Changes to a minibinder against a tetracyclin repressor-like C-terminal domain-containing protein

Target sequence, from Actinomycetes, possibly one domain of the protein: MTRYLEALYHFLTRSHAGAAYRALLGEAQHDPEIAALLAGRDILGDTARAVVSRVAPGADPDRATGLLIGPMFFWVLSGRDPARLDPPDLARIFLAEVSPGKTACG

Starting minibinder, 78 residues: MSKKEKKEKKADKRLRIKLILVYIHSQYLKYFMEDDPELREKFFSAIEEVSSRDLSDEEYLETLLDEFYDIMMAMVAQ

The predicted pose of the binder on its target:
């Protein structure tokens, strides 16, 4: 889990391909053709969904995906300092939330 | 301004976006191939196989995109 989030973090924040992906997400907001191309094969979103389905099979995969990667995407896309993100801490928080013994944490 | 020029620019834009998506998929896979020789073998075998086909530029990119996506999905499902 932690290594997955660190790979995603470094891809999104340090790579030219990550910058291209973020730019395409922005374009998809007003370009239906780009939105359709991303919706068909969104490797970042779809891999996250597959990872959460494997790690937390009892959880709703769409909700759990948003919980896992949502804070990272929000920070990066909103122009906040990505250096303030802590992928190990995000992994720990996610795993605590989706643990089978934690069904009533409010 | 011409209808032909607008259609060509739209088709060129679509091809460029597919190229960028192939680049994004390959670079994301790179973060998982570093210590995984089997994944690296699948990646390059897919490129070789698709490159051996008689495909248009757009068909080539679309097929690579499908192959890289499928490789990643299979890997994370393990």
């Amino acid at each position: 889990m932690t290594r997955y989030l660190e790979a995603l973090y470094h891809f999104l924040t340090r790579s030219h391909a990550g910058a291209a992906y973020r730019a395409l997400l922005g374009e998809a907001q007003h370009d239906p053709e780009i939105a359709a191309l991303l919706a068909g094969r969104d490797i970042l979103g779809d891999t996250a969904r597959a990872v959460v389905s494997r790690v937390a099979p009892g959880a709703d995969p769409d909700r759990a995906t948003g919980l896992l990667i949502g804070p990272m995407f929000f920070w990066v896309l909103s122009g906040r300092d990505p250096a303030r993100l802590d992928p190990p801490d995000l992994a720990r928080i996610f795993l605590a939330e989706v643990s089978p013994g934690k069904t009533a944490c409010g | 301004m011409s209808k032909k020029e607008k259609k060509e620019k739209k088709a060129d834009k679509r091809l460029r976006i597919k190229l960028i998506l192939v680049y994004i998929h390959s670079q994301y896979l790179k973060y998982f191939m570093e210590d995984d020789p089997e994944l690296r073998e699948k990646f390059f075998s897919a490129i070789e196989e698709v490159s051996s086909r008689d495909l248009s530029d757009e068909e080539y990119l679309e097929t690579l995109l499908d192959e890289f996506y499928d490789i990643m999905m299979a890997m994370v499902a393990q």

The site was mostly helical. Binder helix 1 lay across a largely nonpolar target surface that included Y4, F11, A17, L24, I34 and I43, with salt bridges to target D31 and E33 at one end. Binder helix 3 ran from target R41, past D46 and T47, to R54.

All structures and effects on binding were computed, not measured, with each call resting on a structure prediction model's assessment of the interface. Each variant was made from, and compared with, the best binder so far, called the parent.

H25I with Q78L was predicted to diminish binding. Isoleucine kept the contact with target I43 but could not replace histidine's hydrogen bond to the target R41 backbone, and binder Y28 lost touch with I43. Position 78 only grazed target R54 either way. Neither change was tested alone.

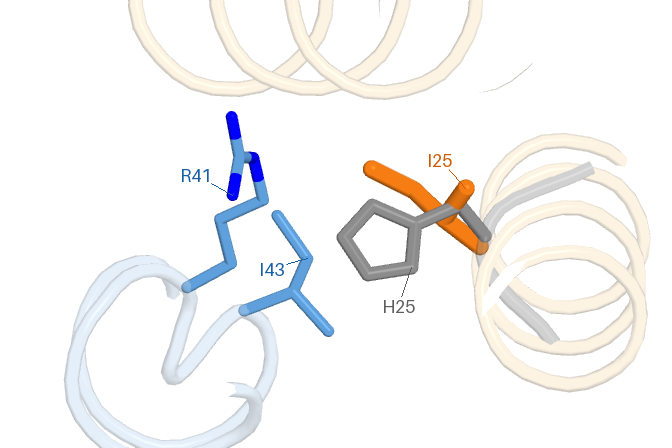
H25I beside target R41 and I43, with the old side chain gray, the new one orange and target residues blue. Only one of the repeated predictions is pictured each time, with dashes for its possible hydrogen bonds; the discussion ignores those that don't recur across predictions.

E62K was predicted to be neutral and was not kept. The charge reversal removed a salt bridge to target R41 and left lysine without a steady partner. That bridge appeared dispensable, perhaps because binder D66 also paired with R41.

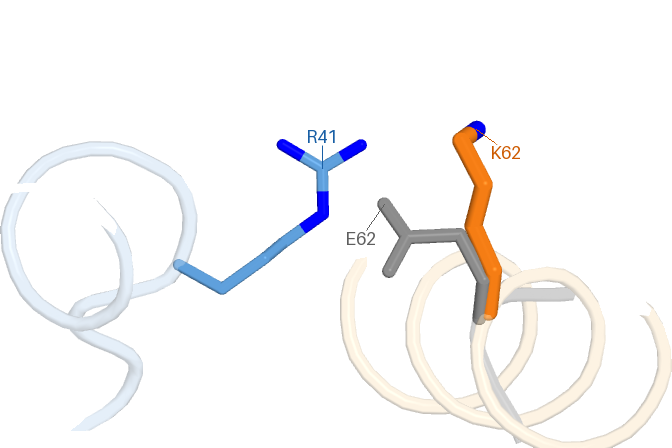
E62K beside target R41.

Q27W was predicted to be deleterious. Glutamine had rested on target A17, and the larger indole reached target F11 as well. Binder Y28 gained a hydrogen bond to target T47 but left target L8, while binder Q78 gained a backbone hydrogen bond with target R54. The added bulk may have disturbed the neighboring fit.

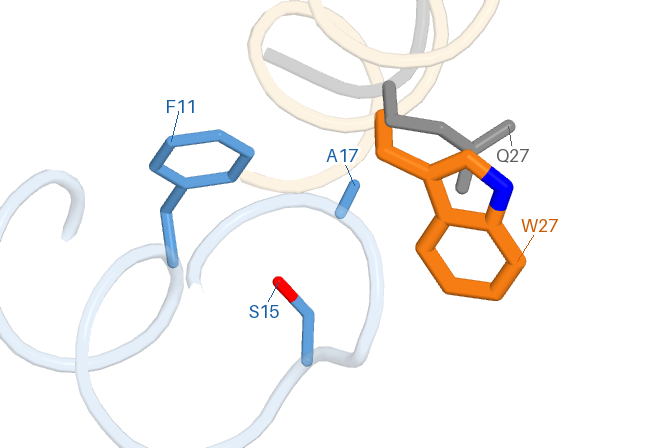
Q27W with target F11, S15 and A17.

Together, L21N and Q27M diminished predicted binding. Methionine met target A17 as glutamine had, but asparagine gave up leucine's contact with target L24 and only brushed L37. The bridge from binder R14 to target E33 also disappeared. Lost hydrophobic packing at position 21 was a plausible cause, though not isolated.

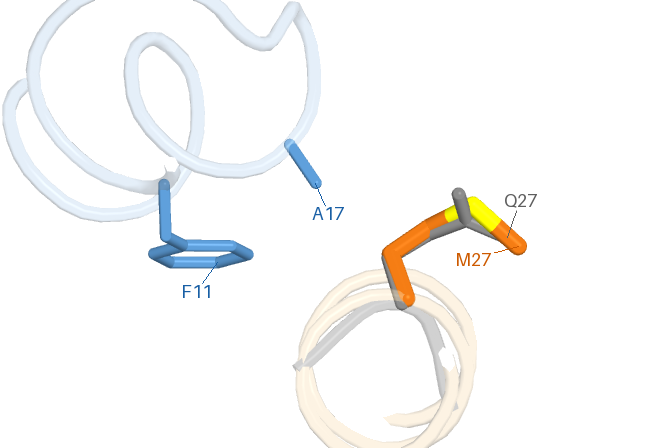
Q27M near target F11 and A17.

The variant carrying K13N and Y23I was predicted to be deleterious. Uncharged asparagine lost the salt bridge to target D31, and isoleucine scarcely reached target A17, where the tyrosine had rested. Either loss could have mattered.

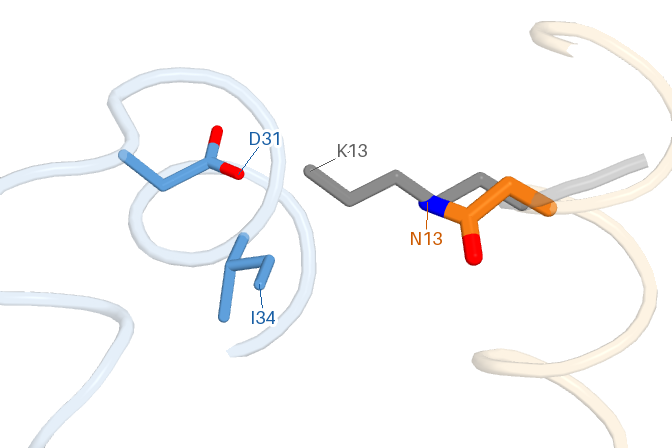
K13N near target D31 and I34.

K13E alone was predicted to diminish binding. It removed the bridge to target D31 and put a negative charge near target E27, suggesting that this acidic patch favored a cation.

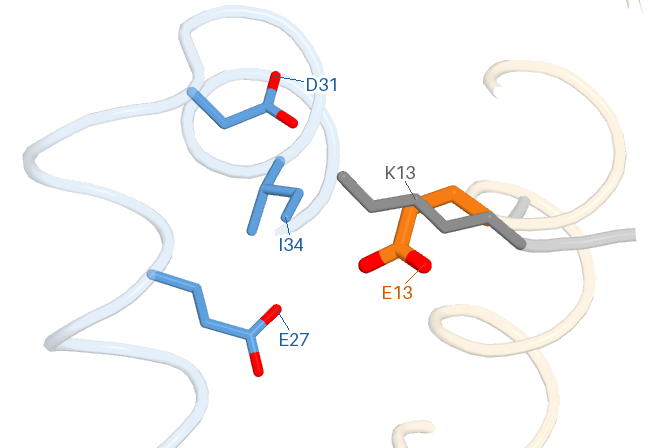
K13E with target E27, D31 and I34.

D36H with V76A was predicted to boost binding, and this variant became the parent. Loop position 36 had no steady target contact before or after. Alanine kept the backbone hydrogen bond with target R54 but shed valine's packing against target T47, A50 and V51. These contacts did not explain the gain.

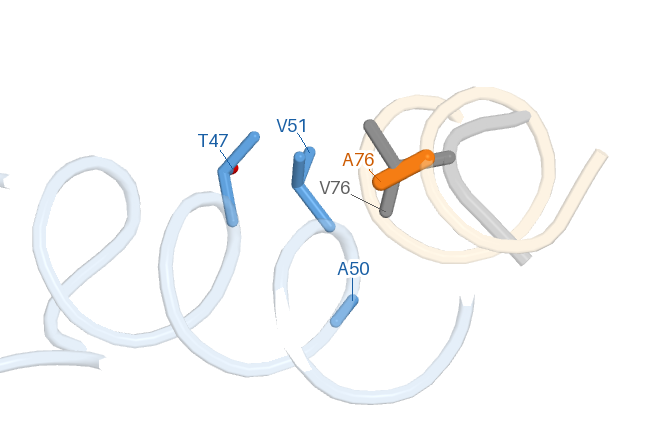
V76A beside target T47, A50 and V51.

Combining F32L and D35E was predicted to be deleterious. The longer glutamate formed a salt bridge with target R3, which aspartate had only grazed, and binder H25 gained a hydrogen bond to the target R41 backbone. Leucine, however, lost most of the phenyl ring's contact with target Y4 and A7, while binder I17 and Y31 lost target L24 and S15, respectively. The packing losses may have outweighed the polar gains.

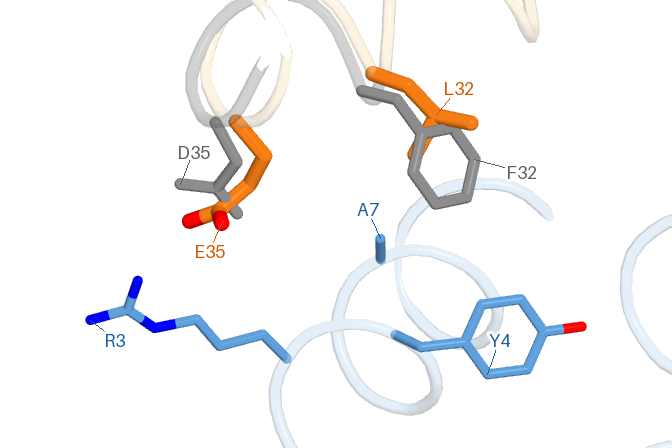
F32L and D35E with target R3, Y4 and A7.

Y28K was predicted to diminish binding sharply. Tyrosine had sat among target L8, F11, I43, L44 and T47; with lysine, the binder could not be placed reliably. This largely hydrophobic pocket probably could not accommodate a charge in place of a ring.

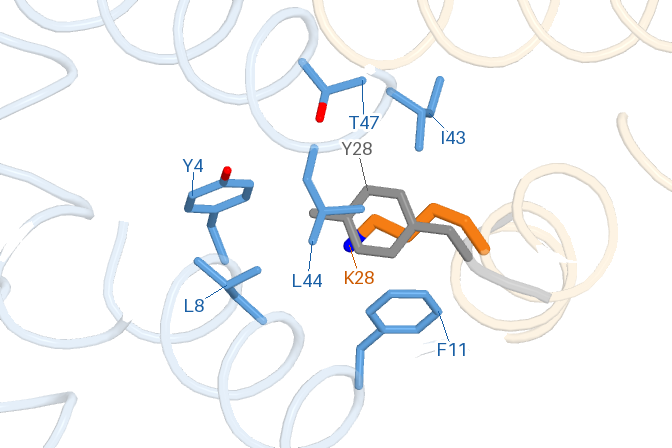
Y28K with target Y4, L8, F11, I43, L44 and T47.

D35S with M73I left predicted binding about the same, so the parent stayed. Serine lost a marginal contact with target R3. Isoleucine held on to target D46 but not T47, and binder K10 settled against target E33.

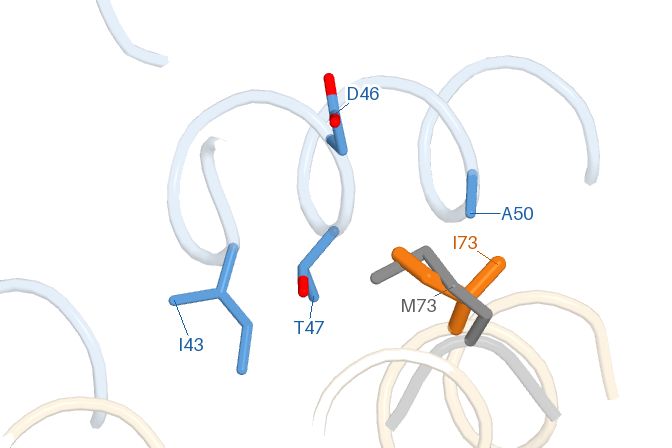
M73I near target I43, D46, T47 and A50.

K10D with M73R was predicted to be strongly deleterious. Arginine lost methionine's packing against target D46 and T47, merely skimming A50 and forming no bridge to D46. Position 10 stayed at the fringe of target E33, now with a like charge. Lost packing and repulsion could both have contributed.

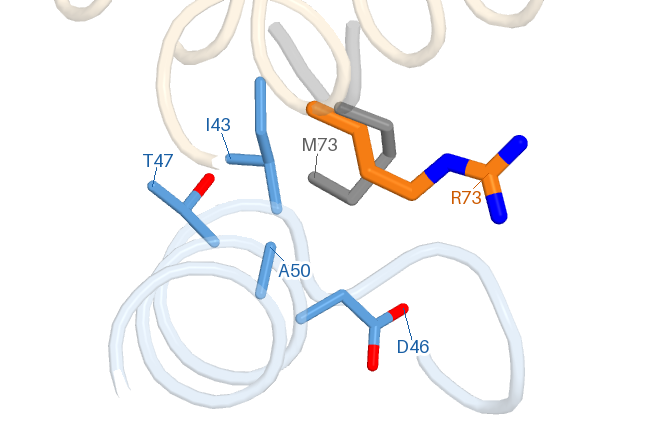
M73R near target I43, D46, T47 and A50.

For K13R with H25R, binding was predicted to diminish greatly. In the parent, K13 had bridged to target D31 and H25 had lain against target I43, but the variant gave no reliable arrangement to compare. Arginine at position 25 may have been poorly suited beside nonpolar I43 and positively charged target R41.

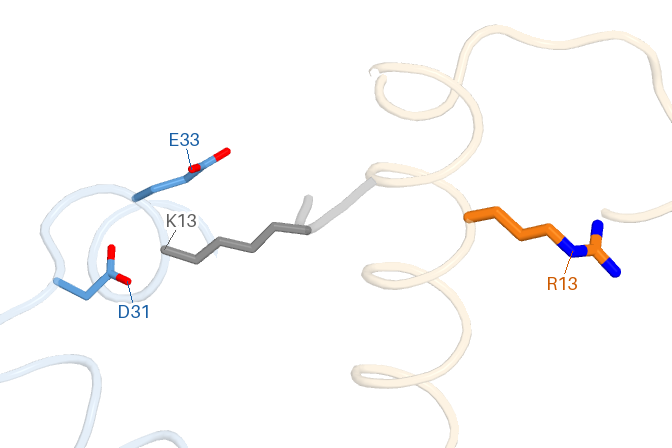
K13R near target D31 and E33, with the variant laid onto the parent's pose.

Y31A was predicted to be beneficial and was carried forward. Removing the ring gave up contacts with target H10, F11 and S15, leaving a faint touch on A7, while binder K10 gained contact with target E33. The tyrosine may have hindered the helix's seating, although the contacts did not establish this.

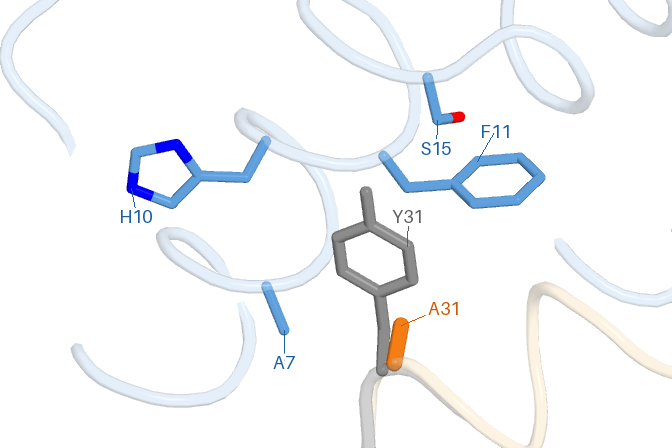
Y31A with target A7, H10, F11 and S15.

On this parent, Y28W was predicted to be neutral and was not adopted. Tryptophan kept tyrosine's pocket contacts, added target Y4 and A7, and hydrogen-bonded to target T47, while binder M72 lost T47. The pocket seemed to accept a larger aromatic without rewarding it.

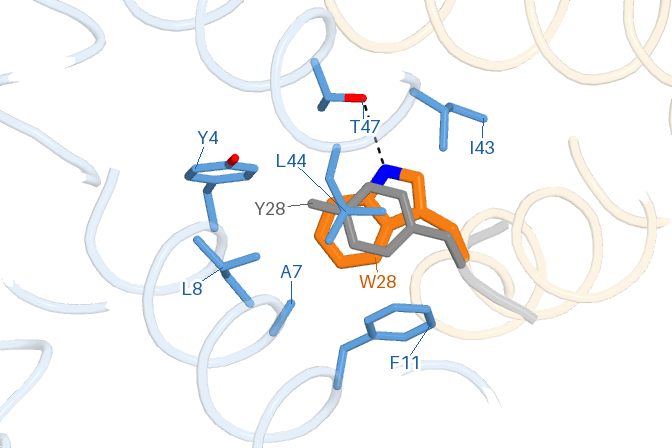
Y28W among target Y4, A7, L8, F11, I43, L44 and T47.

Pairing Y28W with D54Q also made little predicted difference, and the parent was retained. Tryptophan made the same contacts as before, and loop position 54 stayed off the interface. Binder F32 lost target Y4, and binder M72 again lost target T47.

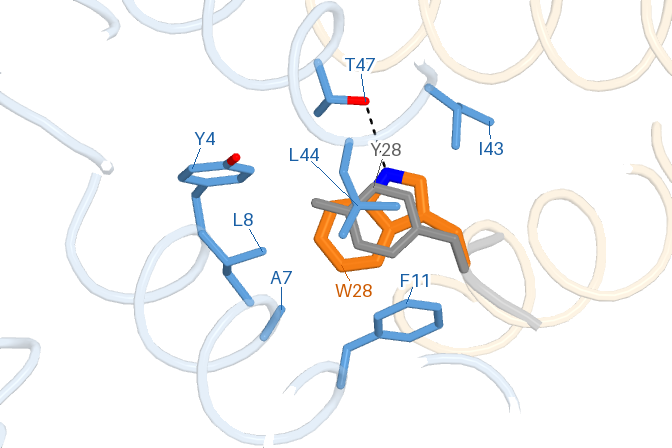
Y28W with target residues including F11, I43 and T47.

Y28W with F32L was predicted to diminish binding. Tryptophan again filled the pocket, but leucine left target Y4 and hardly reached A7. Farther along the helix, binder K10, R14 and I17 lost target E33, L37 and L24, respectively. Since Y28W alone had been neutral, this implicated F32L, consistent with the earlier leucine variant.

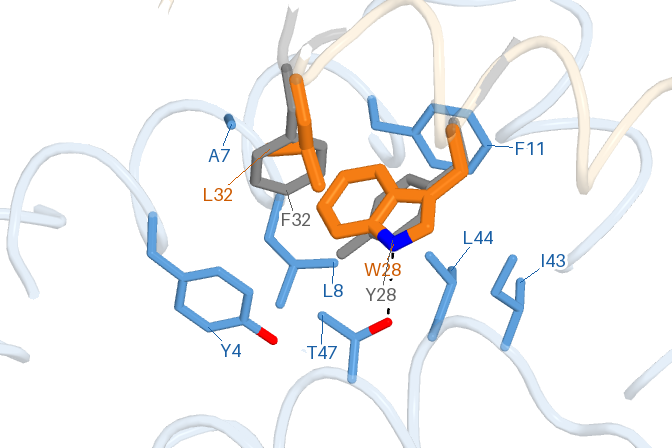
Y28W and F32L with target residues including Y4, A7 and F11.

E34K with A77S was predicted to be deleterious. Position 34 had no steady target partner either way, and serine added only a glancing contact with target A50 to that with R54. Binder A76 gained target T47 as binder M72 lost it, and binder K10 and R14 lost target E33 and L37. No clear cause emerged.

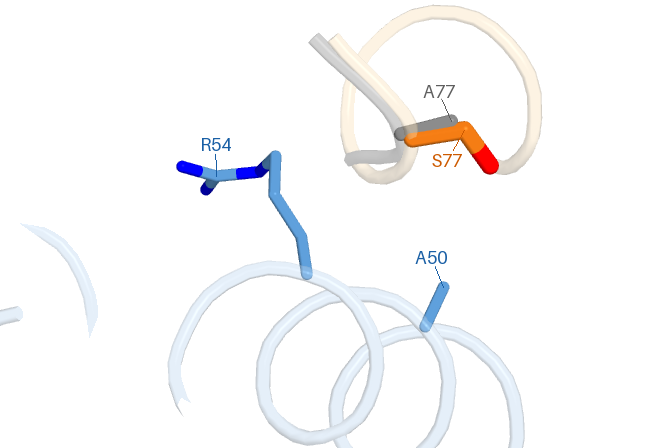
A77S beside target A50 and R54.

By itself, K13R was predicted to be neutral and was not kept. Arginine preserved the bridge to target D31 and also paired with target E33, while binder R14 and I17 lost target L37 and L24. This tolerance pointed to H25R as the likelier problem in the earlier pair, though the parents differed.

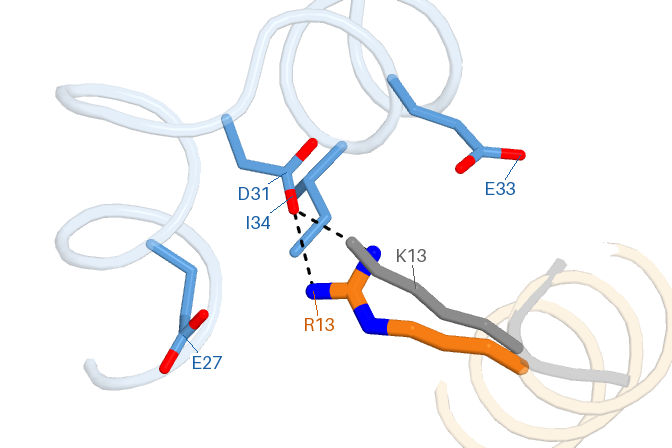
K13R with target E27, D31, E33 and I34.

Q27G with K30E was predicted to boost binding, and both changes were kept. Glutamine had leaned on target A17, whereas glycine only brushed A17 and F11; position 30 had no steady contact in either form. Binder Y23 gained target H16 and A20, binder I24 took over target L24 from binder I17 and I20, and binder R14 lost target L37. Removing a side chain may have let the helix settle differently, but neither change was isolated.

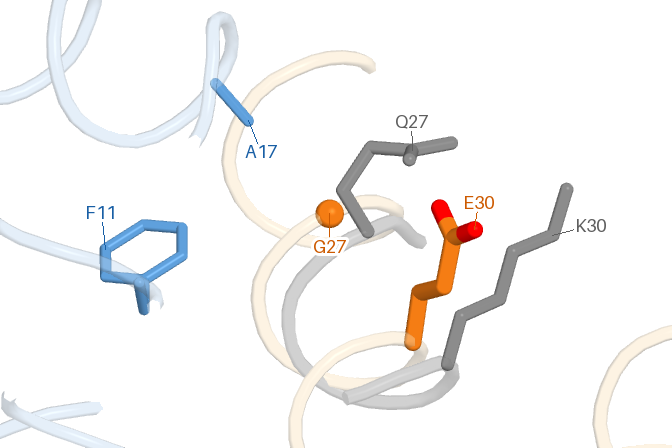
Q27G and K30E with target F11 and A17.

That variant was the best overall, carrying Q27G, K30E, Y31A, D36H and V76A. Its interface was confidently modelled, and its predicted binding was far better than that of the start.

Final sequence: MSKKEKKEKKADKRLRIKLILVYIHSGYLEAFMEDHPELREKFFSAIEEVSSRDLSDEEYLETLLDEFYDIMMAMAAQ

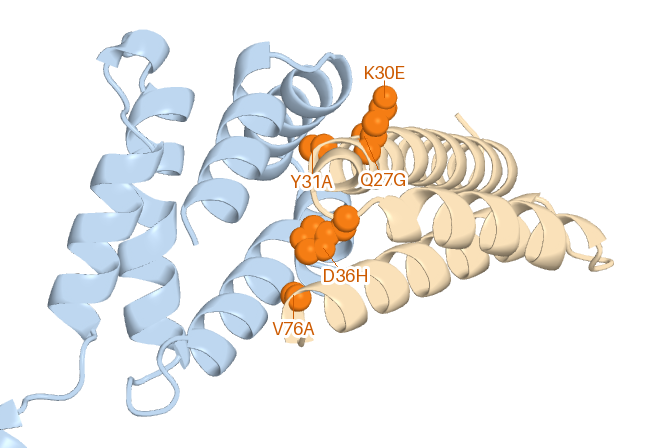
The final complex, with the target pale blue, the binder pale orange and side chains differing from the start as orange spheres.

Overall, the predictions favored a nonpolar face on binder helix 1: tyrosine or tryptophan at 28 in the pocket of target F11, I43, L44 and T47, phenylalanine at 32 against target Y4 and A7, and binder I17, L21, Y23, I24 and H25 along the adjoining surface. They favored lysine or arginine at 13, facing target D31. On binder helix 3, L65 and D66 met target R41, while Y69, M72 and M73 covered target I43 and D46; isoleucine also appeared tolerable at 73.

Every predicted gain included a smaller side chain, at binder position 27, 31 or 76, although only Y31A was isolated, and extra contacts were no guarantee of improvement. The predictions argued against lysine at 28, glutamate at 13, tryptophan at 27 and leucine at 32 and, less certainly because they came in pairs, against asparagine at 21 and arginine at 25 or 73.